# Designing a minibinder for a Marinicella thiol-disulfide isomerase/thioredoxin

The target is a thiol-disulfide isomerase/thioredoxin from Marinicella, possibly a single domain of it.

Target sequence: MCSIQSSKADNAVALQYVDYEQWTTQLAQYPDKIVVVDFWATWCSSCLERFPHMVTMNKNFQNKGIQFVSMLLEDPQEPEAIERAERFLNKQFTTEPNSGFDHYFMTENLMISFEKLDLIGIPAVFIYDRQGQLAHRLTGDNPNNQFSEQDIENALNQMLSNGQ

Starting binder sequence: DEDEDEDEDEKERKEASERILIYLANAYIDAEAAGNDKAAERVAHFMQMVMQNNDFSPDEVQFLRDYLDERRRERNQ

This is the structural model for those sequences.
């Protein structure tokens, strides 16, 4: 399965375009997996700073039944924003190919997306248990009390210890 | 040069943050006009997070406030 475009695209990240209903369907199609959803955008500097840690966590938690997901939240009527996001993602996987980390773009109107996802803003990380239930909701609702990468790791380790 | 590439990336991110703030400001005004206080509060908190995440200066914040006031005046005839 090799072509000239394929060789350059071996490390390329494919954004999967979903509306909210398609996303909820896809979430249900990760059976028996803890699902970690990283909500991000190219204007969110703290999201960009955290993303390499999410790549590292995906690697470190391999074979533990955890699905990492990034959910891009940008204005769907601004194609340059989506192009910026693709450049960022491809840069994250230049040295090592993306493995098991799924990347989505929410295609709905941005404010409708925040309402349906019950997000006030980003950065935010949602962690669903193996039964598809929201177990941890890590948000920056208070700018002076933001969550850290350690909070994400702690949540995952707690869930693995409890059989969740 | 690496310094020029980093400056261009920072400028692009800042410009993107300015564009999303204008988007949010318009959404805020729409929520106000619809009488949807819950939506307006959600958008306002999001705007504050964007400004803090990108180190907007007091002058930049004031520009955004002036933008909002002008949009309100335009809507109220």

Every structure and binding effect described here is computed, and however plausible, none has been measured.

## A16Y

What happens when tyrosine replaces a small alanine in the binder's first helix? A16Y ranks lower and is dropped. A16 only grazes the target's W43 and R84, and with tyrosine there the complex cannot be modelled with confidence. The ring may need more room than this spot offers.

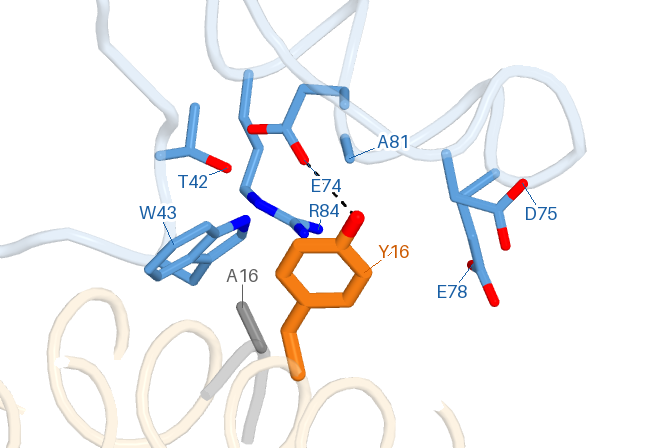
A16Y is shown near the target's W43 and R84, with the old side chain gray, the new one orange and target residues blue. Here and below, any dashes link polar atoms that lie close in one sampled model; the description keeps to bonds found in a majority of the models.

## R19M

Does the first helix need its charge at position 19? R19M is predicted to be harmless but brings no gain, so the baseline stays. The binder's arginine forms a salt bridge with the target's E78 while sitting close to the like-charged R84. Methionine simply rests against E78, perhaps giving up an attraction and a repulsion that roughly cancel.

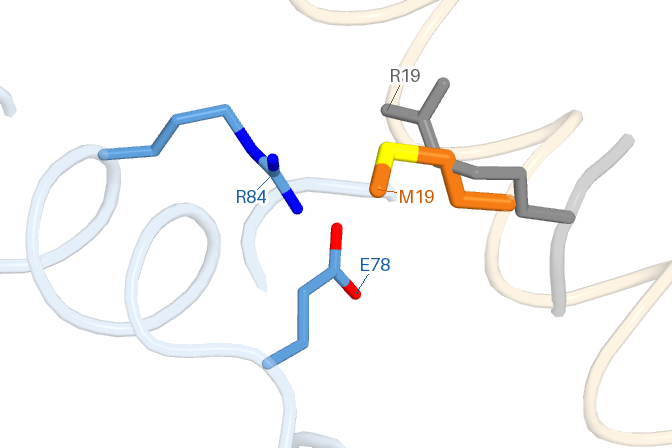
R19M is shown with the target's E78 and R84.

## F46M

Can a flexible chain stand in for an aromatic ring in the second helix? F46M ranks higher and becomes the baseline. Phenylalanine lies against the target's W43, M111 and F114, and methionine keeps the latter two. Meanwhile the binder's A27 reaches M111 and its H45 reaches D141, though its Y23 loses a hydrogen bond to N109. The pliable side chain may let both helices settle more comfortably.

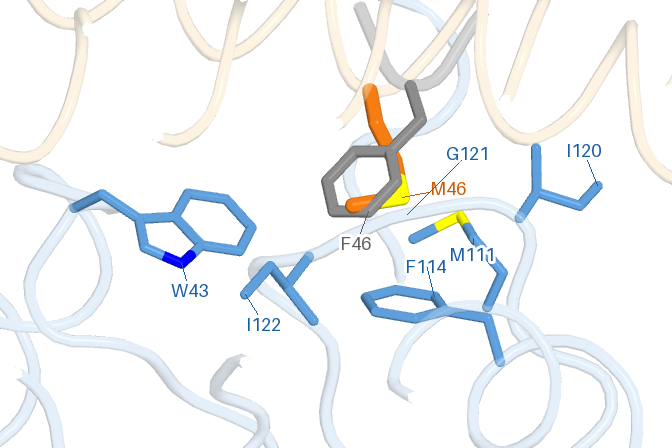
F46M is shown among the target's W43, M111, F114 and I120.

## H45R

What does arginine offer next door, at position 45? H45R leaves the ranking about level and is not kept. Like histidine, it leans on the target's I120 and hydrogen-bonds to the backbone of D141, though it no longer packs against D141. Either side chain seems able to do the job.

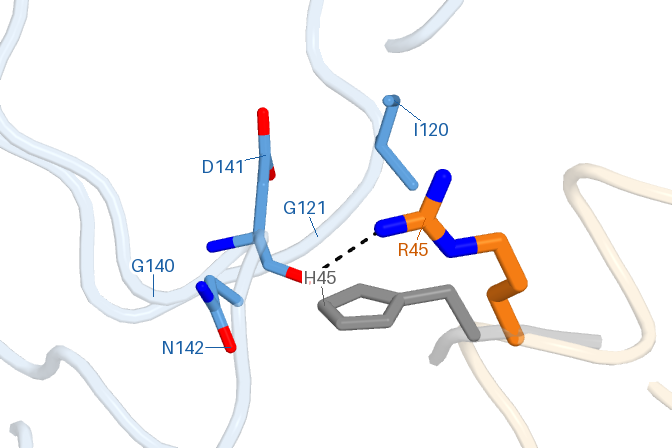
H45R is shown with the target's I120 and D141.

## R19Y/H45R/M49V

And if that arginine arrives with a tyrosine in the first helix and a valine in the second? R19Y/H45R/M49V ranks far higher, and all three mutations enter the baseline.

In the preceding baseline, the binder's R19 has lost its salt bridge but remains near the target's R84. Y19 removes that like charge, lies against D75 and E78, and hydrogen-bonds to D75. R45 keeps only the I120 contact, while position 49 trades G121, I122 and G140 for I120 and D141. Tyrosine's pairing of ring and hydroxyl is an appealing explanation, but the credit belongs to the set.

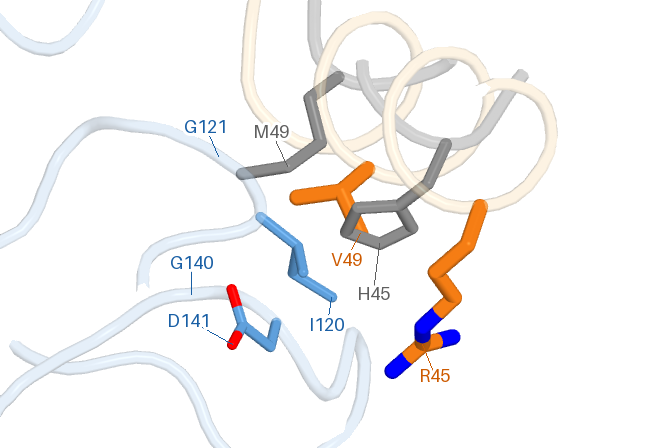
M49V and H45R are shown near the target's I120, G121, G140 and D141, with the old binder laid onto the new pose.

## E12R/I20V

How does the first helix take a charge reversal together with a shorter hydrophobic side chain? E12R/I20V is predicted to be very harmful and is discarded. The binder's E12 touches the target's R84 and forms a salt bridge with R87, whereas R12 sets positive charge against positive charge. V20 still meets W43, but the pose shifts, and the binder's M46 and V49 leave I120. Repulsion is a likely cause, although the valine may contribute.

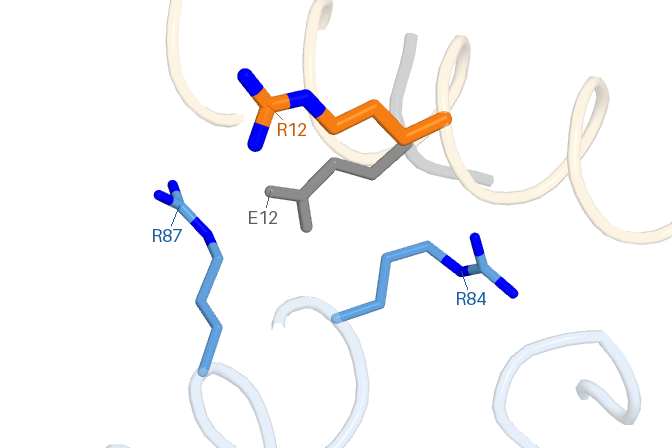
E12R is shown with the target's R84 and R87.

## E12D/F56K

What about a shorter acid at position 12, along with lysine in a binder loop? E12D/F56K ranks about the same, leaving the baseline in place. Aspartate preserves the contact with the target's R84 and the salt bridge to R87, which the binder's E8 now also engages. Position 56 only brushes W43 with either side chain. Charge appears to matter more than length at position 12.

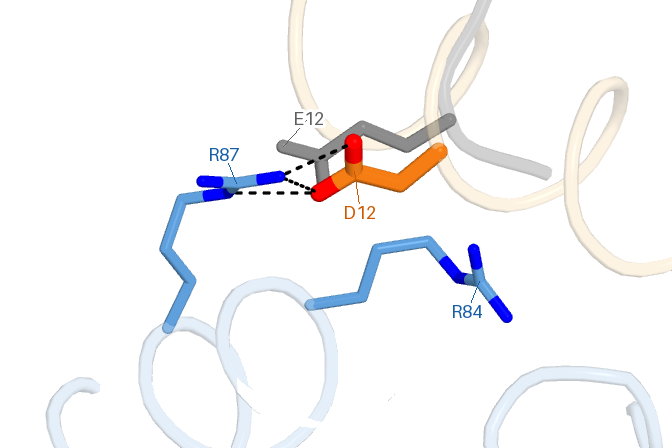
E12D is shown with the target's R84 and R87.

## D9E/E12N/Y19R

Suppose the first helix gets a longer acid at 9, a neutral amide at 12 and arginine back at 19? D9E/E12N/Y19R ranks far lower and is set aside. The salt bridges from binder position 9 to the target's K91 and from 12 to R87 both disappear. R19 pairs with E78 and E80, but gives up tyrosine's hold on D75 and again lies near R84. New salt bridges evidently do not guarantee a gain, though the blame cannot be divided.

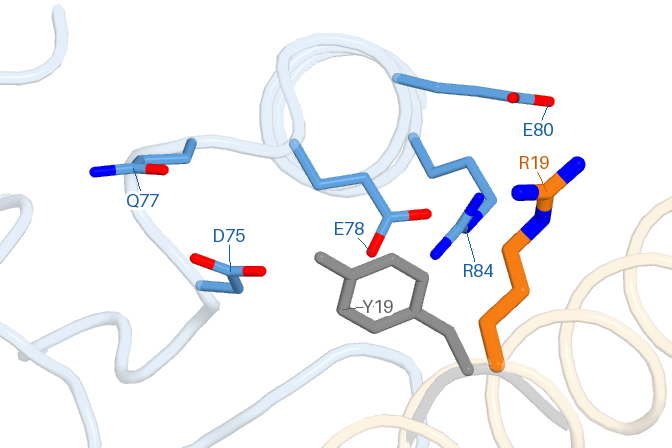
Y19R is shown with the target's D75, E78, E80 and R84.

## L24F/N53D

What comes of a ring in the first helix and an acid in the second? L24F/N53D is predicted to be helpful, and the pair joins the baseline. Leucine scarcely reaches the target's M111, while phenylalanine packs against it.

The binder's N53 divides its hydrogen bonds among S46, G140 and Q146. D53 concentrates on the backbone of S45 and S46 and the S46 hydroxyl. These serines begin a target helix, where exposed backbone NH groups generally welcome a carboxylate. Either mutation, or both, could supply the gain.

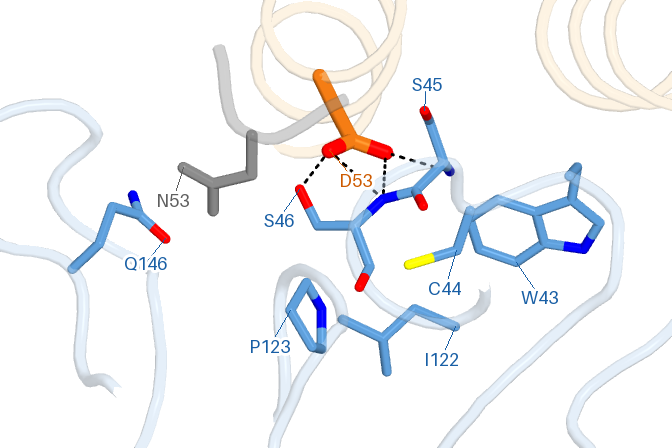
N53D is shown with the target's S45, S46 and Q146.

## R42K

Can lysine do arginine's work at position 42 in the second helix? R42K is predicted to be harmless, though without a benefit to carry forward. Arginine hydrogen-bonds to the target's backbone at F114 and L119 and rests on I120. Lysine keeps all but the F114 bond, which therefore looks dispensable.

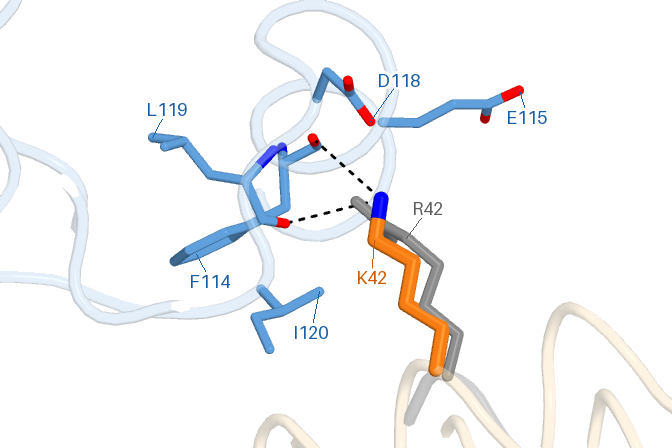
R42K is shown with the target's F114, L119 and I120.

## R13N

Would a short, neutral side chain serve at position 13 in the first helix? With R13N the ranking hardly moves, and the baseline keeps arginine. R13 lies along the target's S45 and L48. Asparagine retains L48 and hydrogen-bonds to S45 and the T42 backbone. These bonds may merely repay the cost of displacing water.

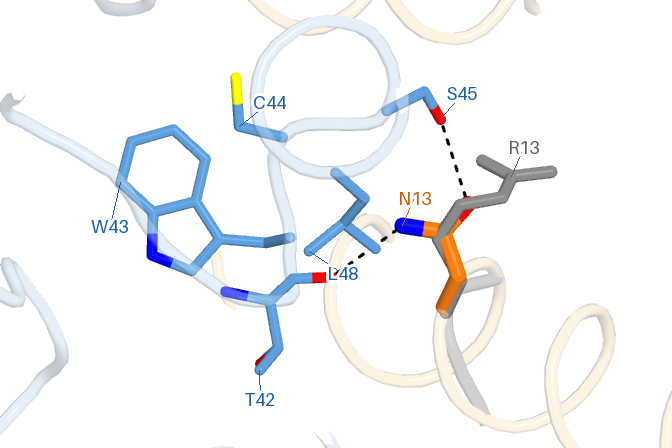
R13N is shown with the target's T42, S45 and L48.

## S17G/Q52N

What follows from shortening one polar side chain in each helix? S17G/Q52N ranks lower and is not adopted. Position 17 only skims the target's W43 before and after, and position 52 loses a faint touch on P143. The binder's I20 also leaves L110. These small changes do not clearly explain the result, though glycine may destabilize the first helix.

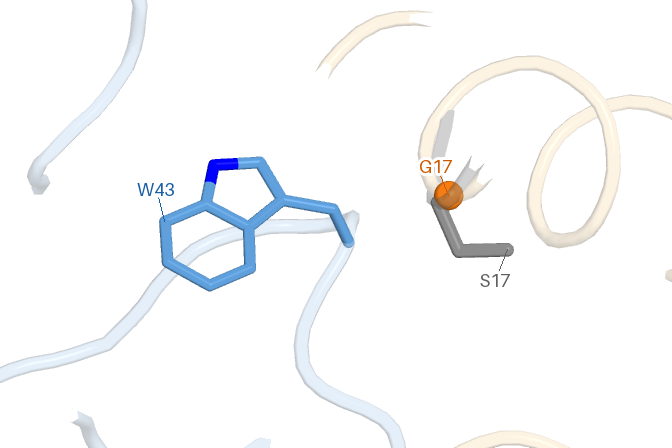
S17G is shown beside the target's W43.

## R13K

How does lysine fare at position 13? R13K makes no real difference to the ranking, so the baseline stands. Lysine lets go of the target's S45 but stays on L48. All three residues tried here touch L48, and positive charge seems optional.

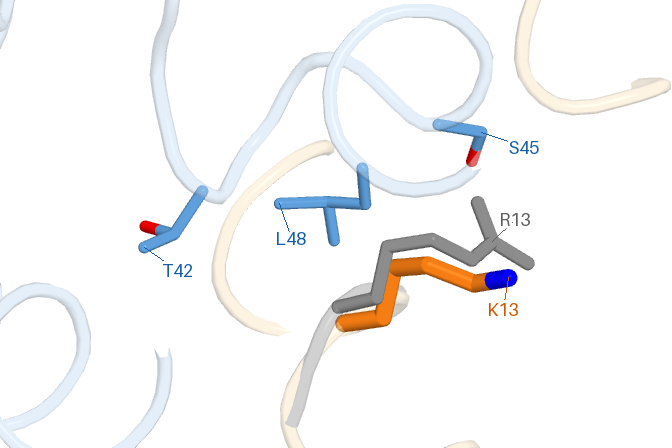
R13K is shown with the target's S45 and L48.

## D5G/E41A/R42K

What if lysine returns at 42 while each helix gives up an acid? D5G/E41A/R42K is predicted to be harmless, and again nothing is carried forward. Binder positions 5 and 41 make no lasting contact with the target in either form. K42 now lacks both backbone hydrogen bonds but stays against I120, further suggesting that those bonds add little.

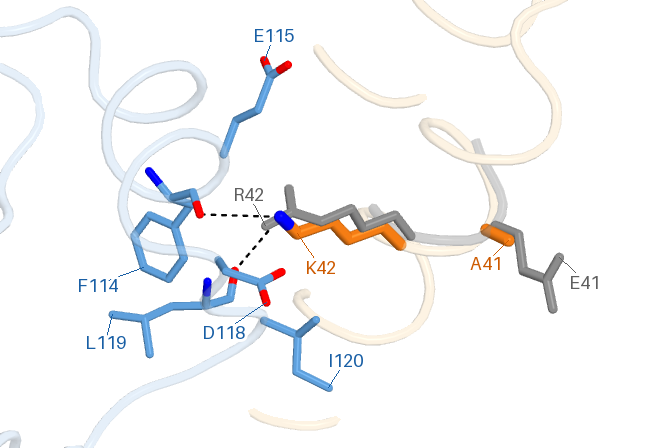
R42K and E41A are shown with the target's F114, L119 and I120.

## S17A/A27H

Will the first helix take alanine at 17 and histidine at 27? S17A/A27H ranks level with the baseline, which is retained. A17 grazes the target's W43 as serine does, and H27 meets M111 as alanine does. Position 27 apparently has room for a larger residue but little to gain from this one.

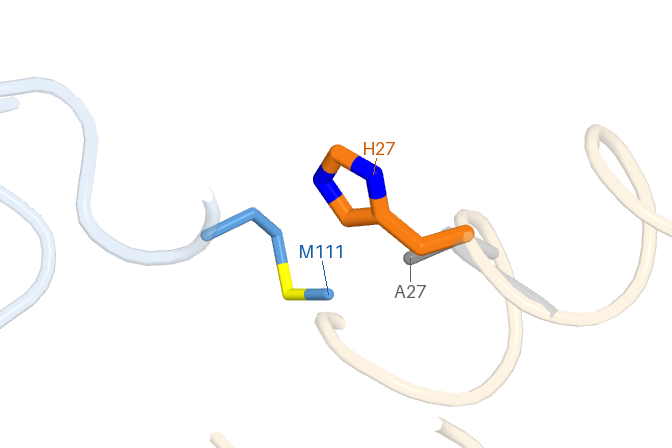
A27H is shown with the target's M111.

## D9E/Y23A/A27L

What happens when the first helix gains bulk at 9 and 27 and loses it at 23? This variant, D9E/Y23A/A27L, is predicted to be strongly harmful and is dropped. E9 keeps the salt bridge to the target's K91, and L27 still meets M111. But where Y23 spans D75, L110 and M111, alanine hardly reaches D75. The binder's F24 and M46 also lose M111. The missing ring is the leading suspect, although it is not tested alone.

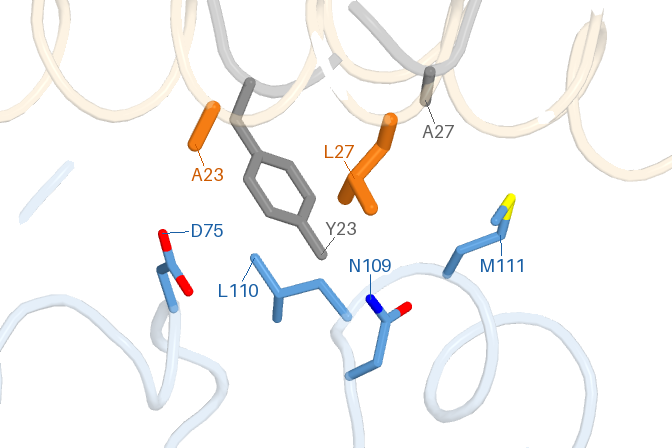
Y23A and A27L are shown with the target's D75, L110 and M111.

## R42I/M46L/D53Y

Does the second helix benefit from a more hydrophobic face? R42I/M46L/D53Y ranks much lower, and the baseline is unchanged. I42 touches the target's I120 without hydrogen bonding, and L46 keeps M111 and F114 while exchanging I120 for W43 and G121. Y53 lies on W43 and S45 but forfeits aspartate's hydrogen bonds to the serines. Since position 42 sheds its bonds harmlessly in another variant, the changes at 53 and 46 seem likelier causes.

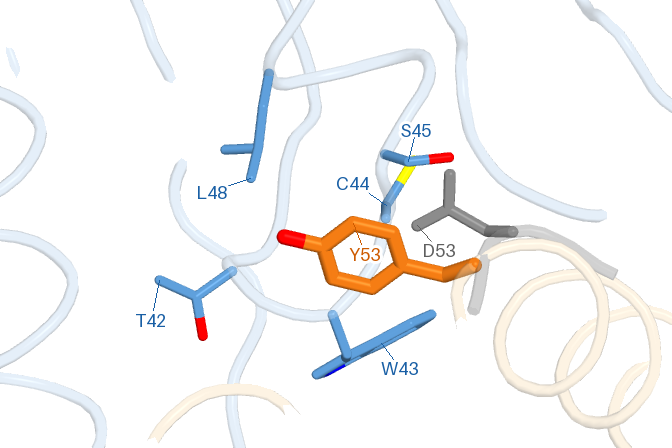
D53Y is shown with the target's W43, S45 and L48, with the old binder laid onto the new pose.

## What this target wants from a binder

The best design carries R19Y/L24F/H45R/F46M/M49V/N53D. It ranks far higher than the start, and its interface is modelled with confidence.

Its sequence: DEDEDEDEDEKERKEASEYILIYFANAYIDAEAAGNDKAAERVARMMQVVMQDNDFSPDEVQFLRDYLDERRRERNQ

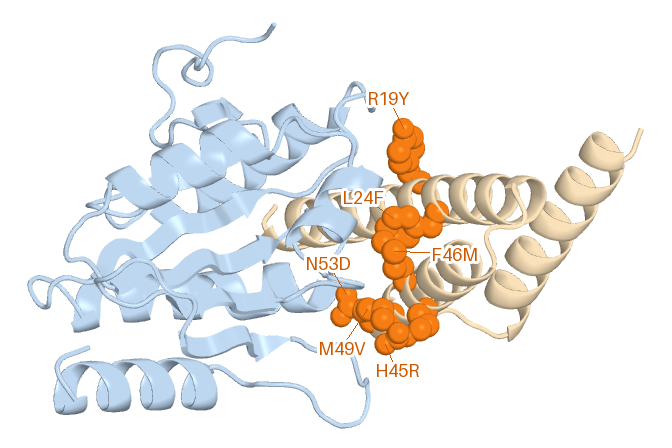
The whole final complex is shown with the target pale blue, the binder pale orange and side chains that differ from the start as orange spheres.

The predictions favor a hydrophobic centre over the target's W43, L110, M111, F114 and I120. The binder covers it with I20, V50, aromatic rings at 23 and 24, and a flexible methionine at 46, the only mutation that improves the ranking by itself.

Around that centre, they favor acids at binder positions 9 and 12 facing the target's K91 and R87, tyrosine at 19 against D75 and E78, and aspartate at 53 meeting S45 and S46. Support for these choices comes from combined mutations. Binder positions 13, 42 and 45 tolerate other polar side chains that keep touching L48 or I120.

The predictions argue against a bulky ring at 16 and, less directly, against losing the acid at 12, placing glycine at 17, removing the ring at 23 or trading the hydrogen bonds at 53 for bulk.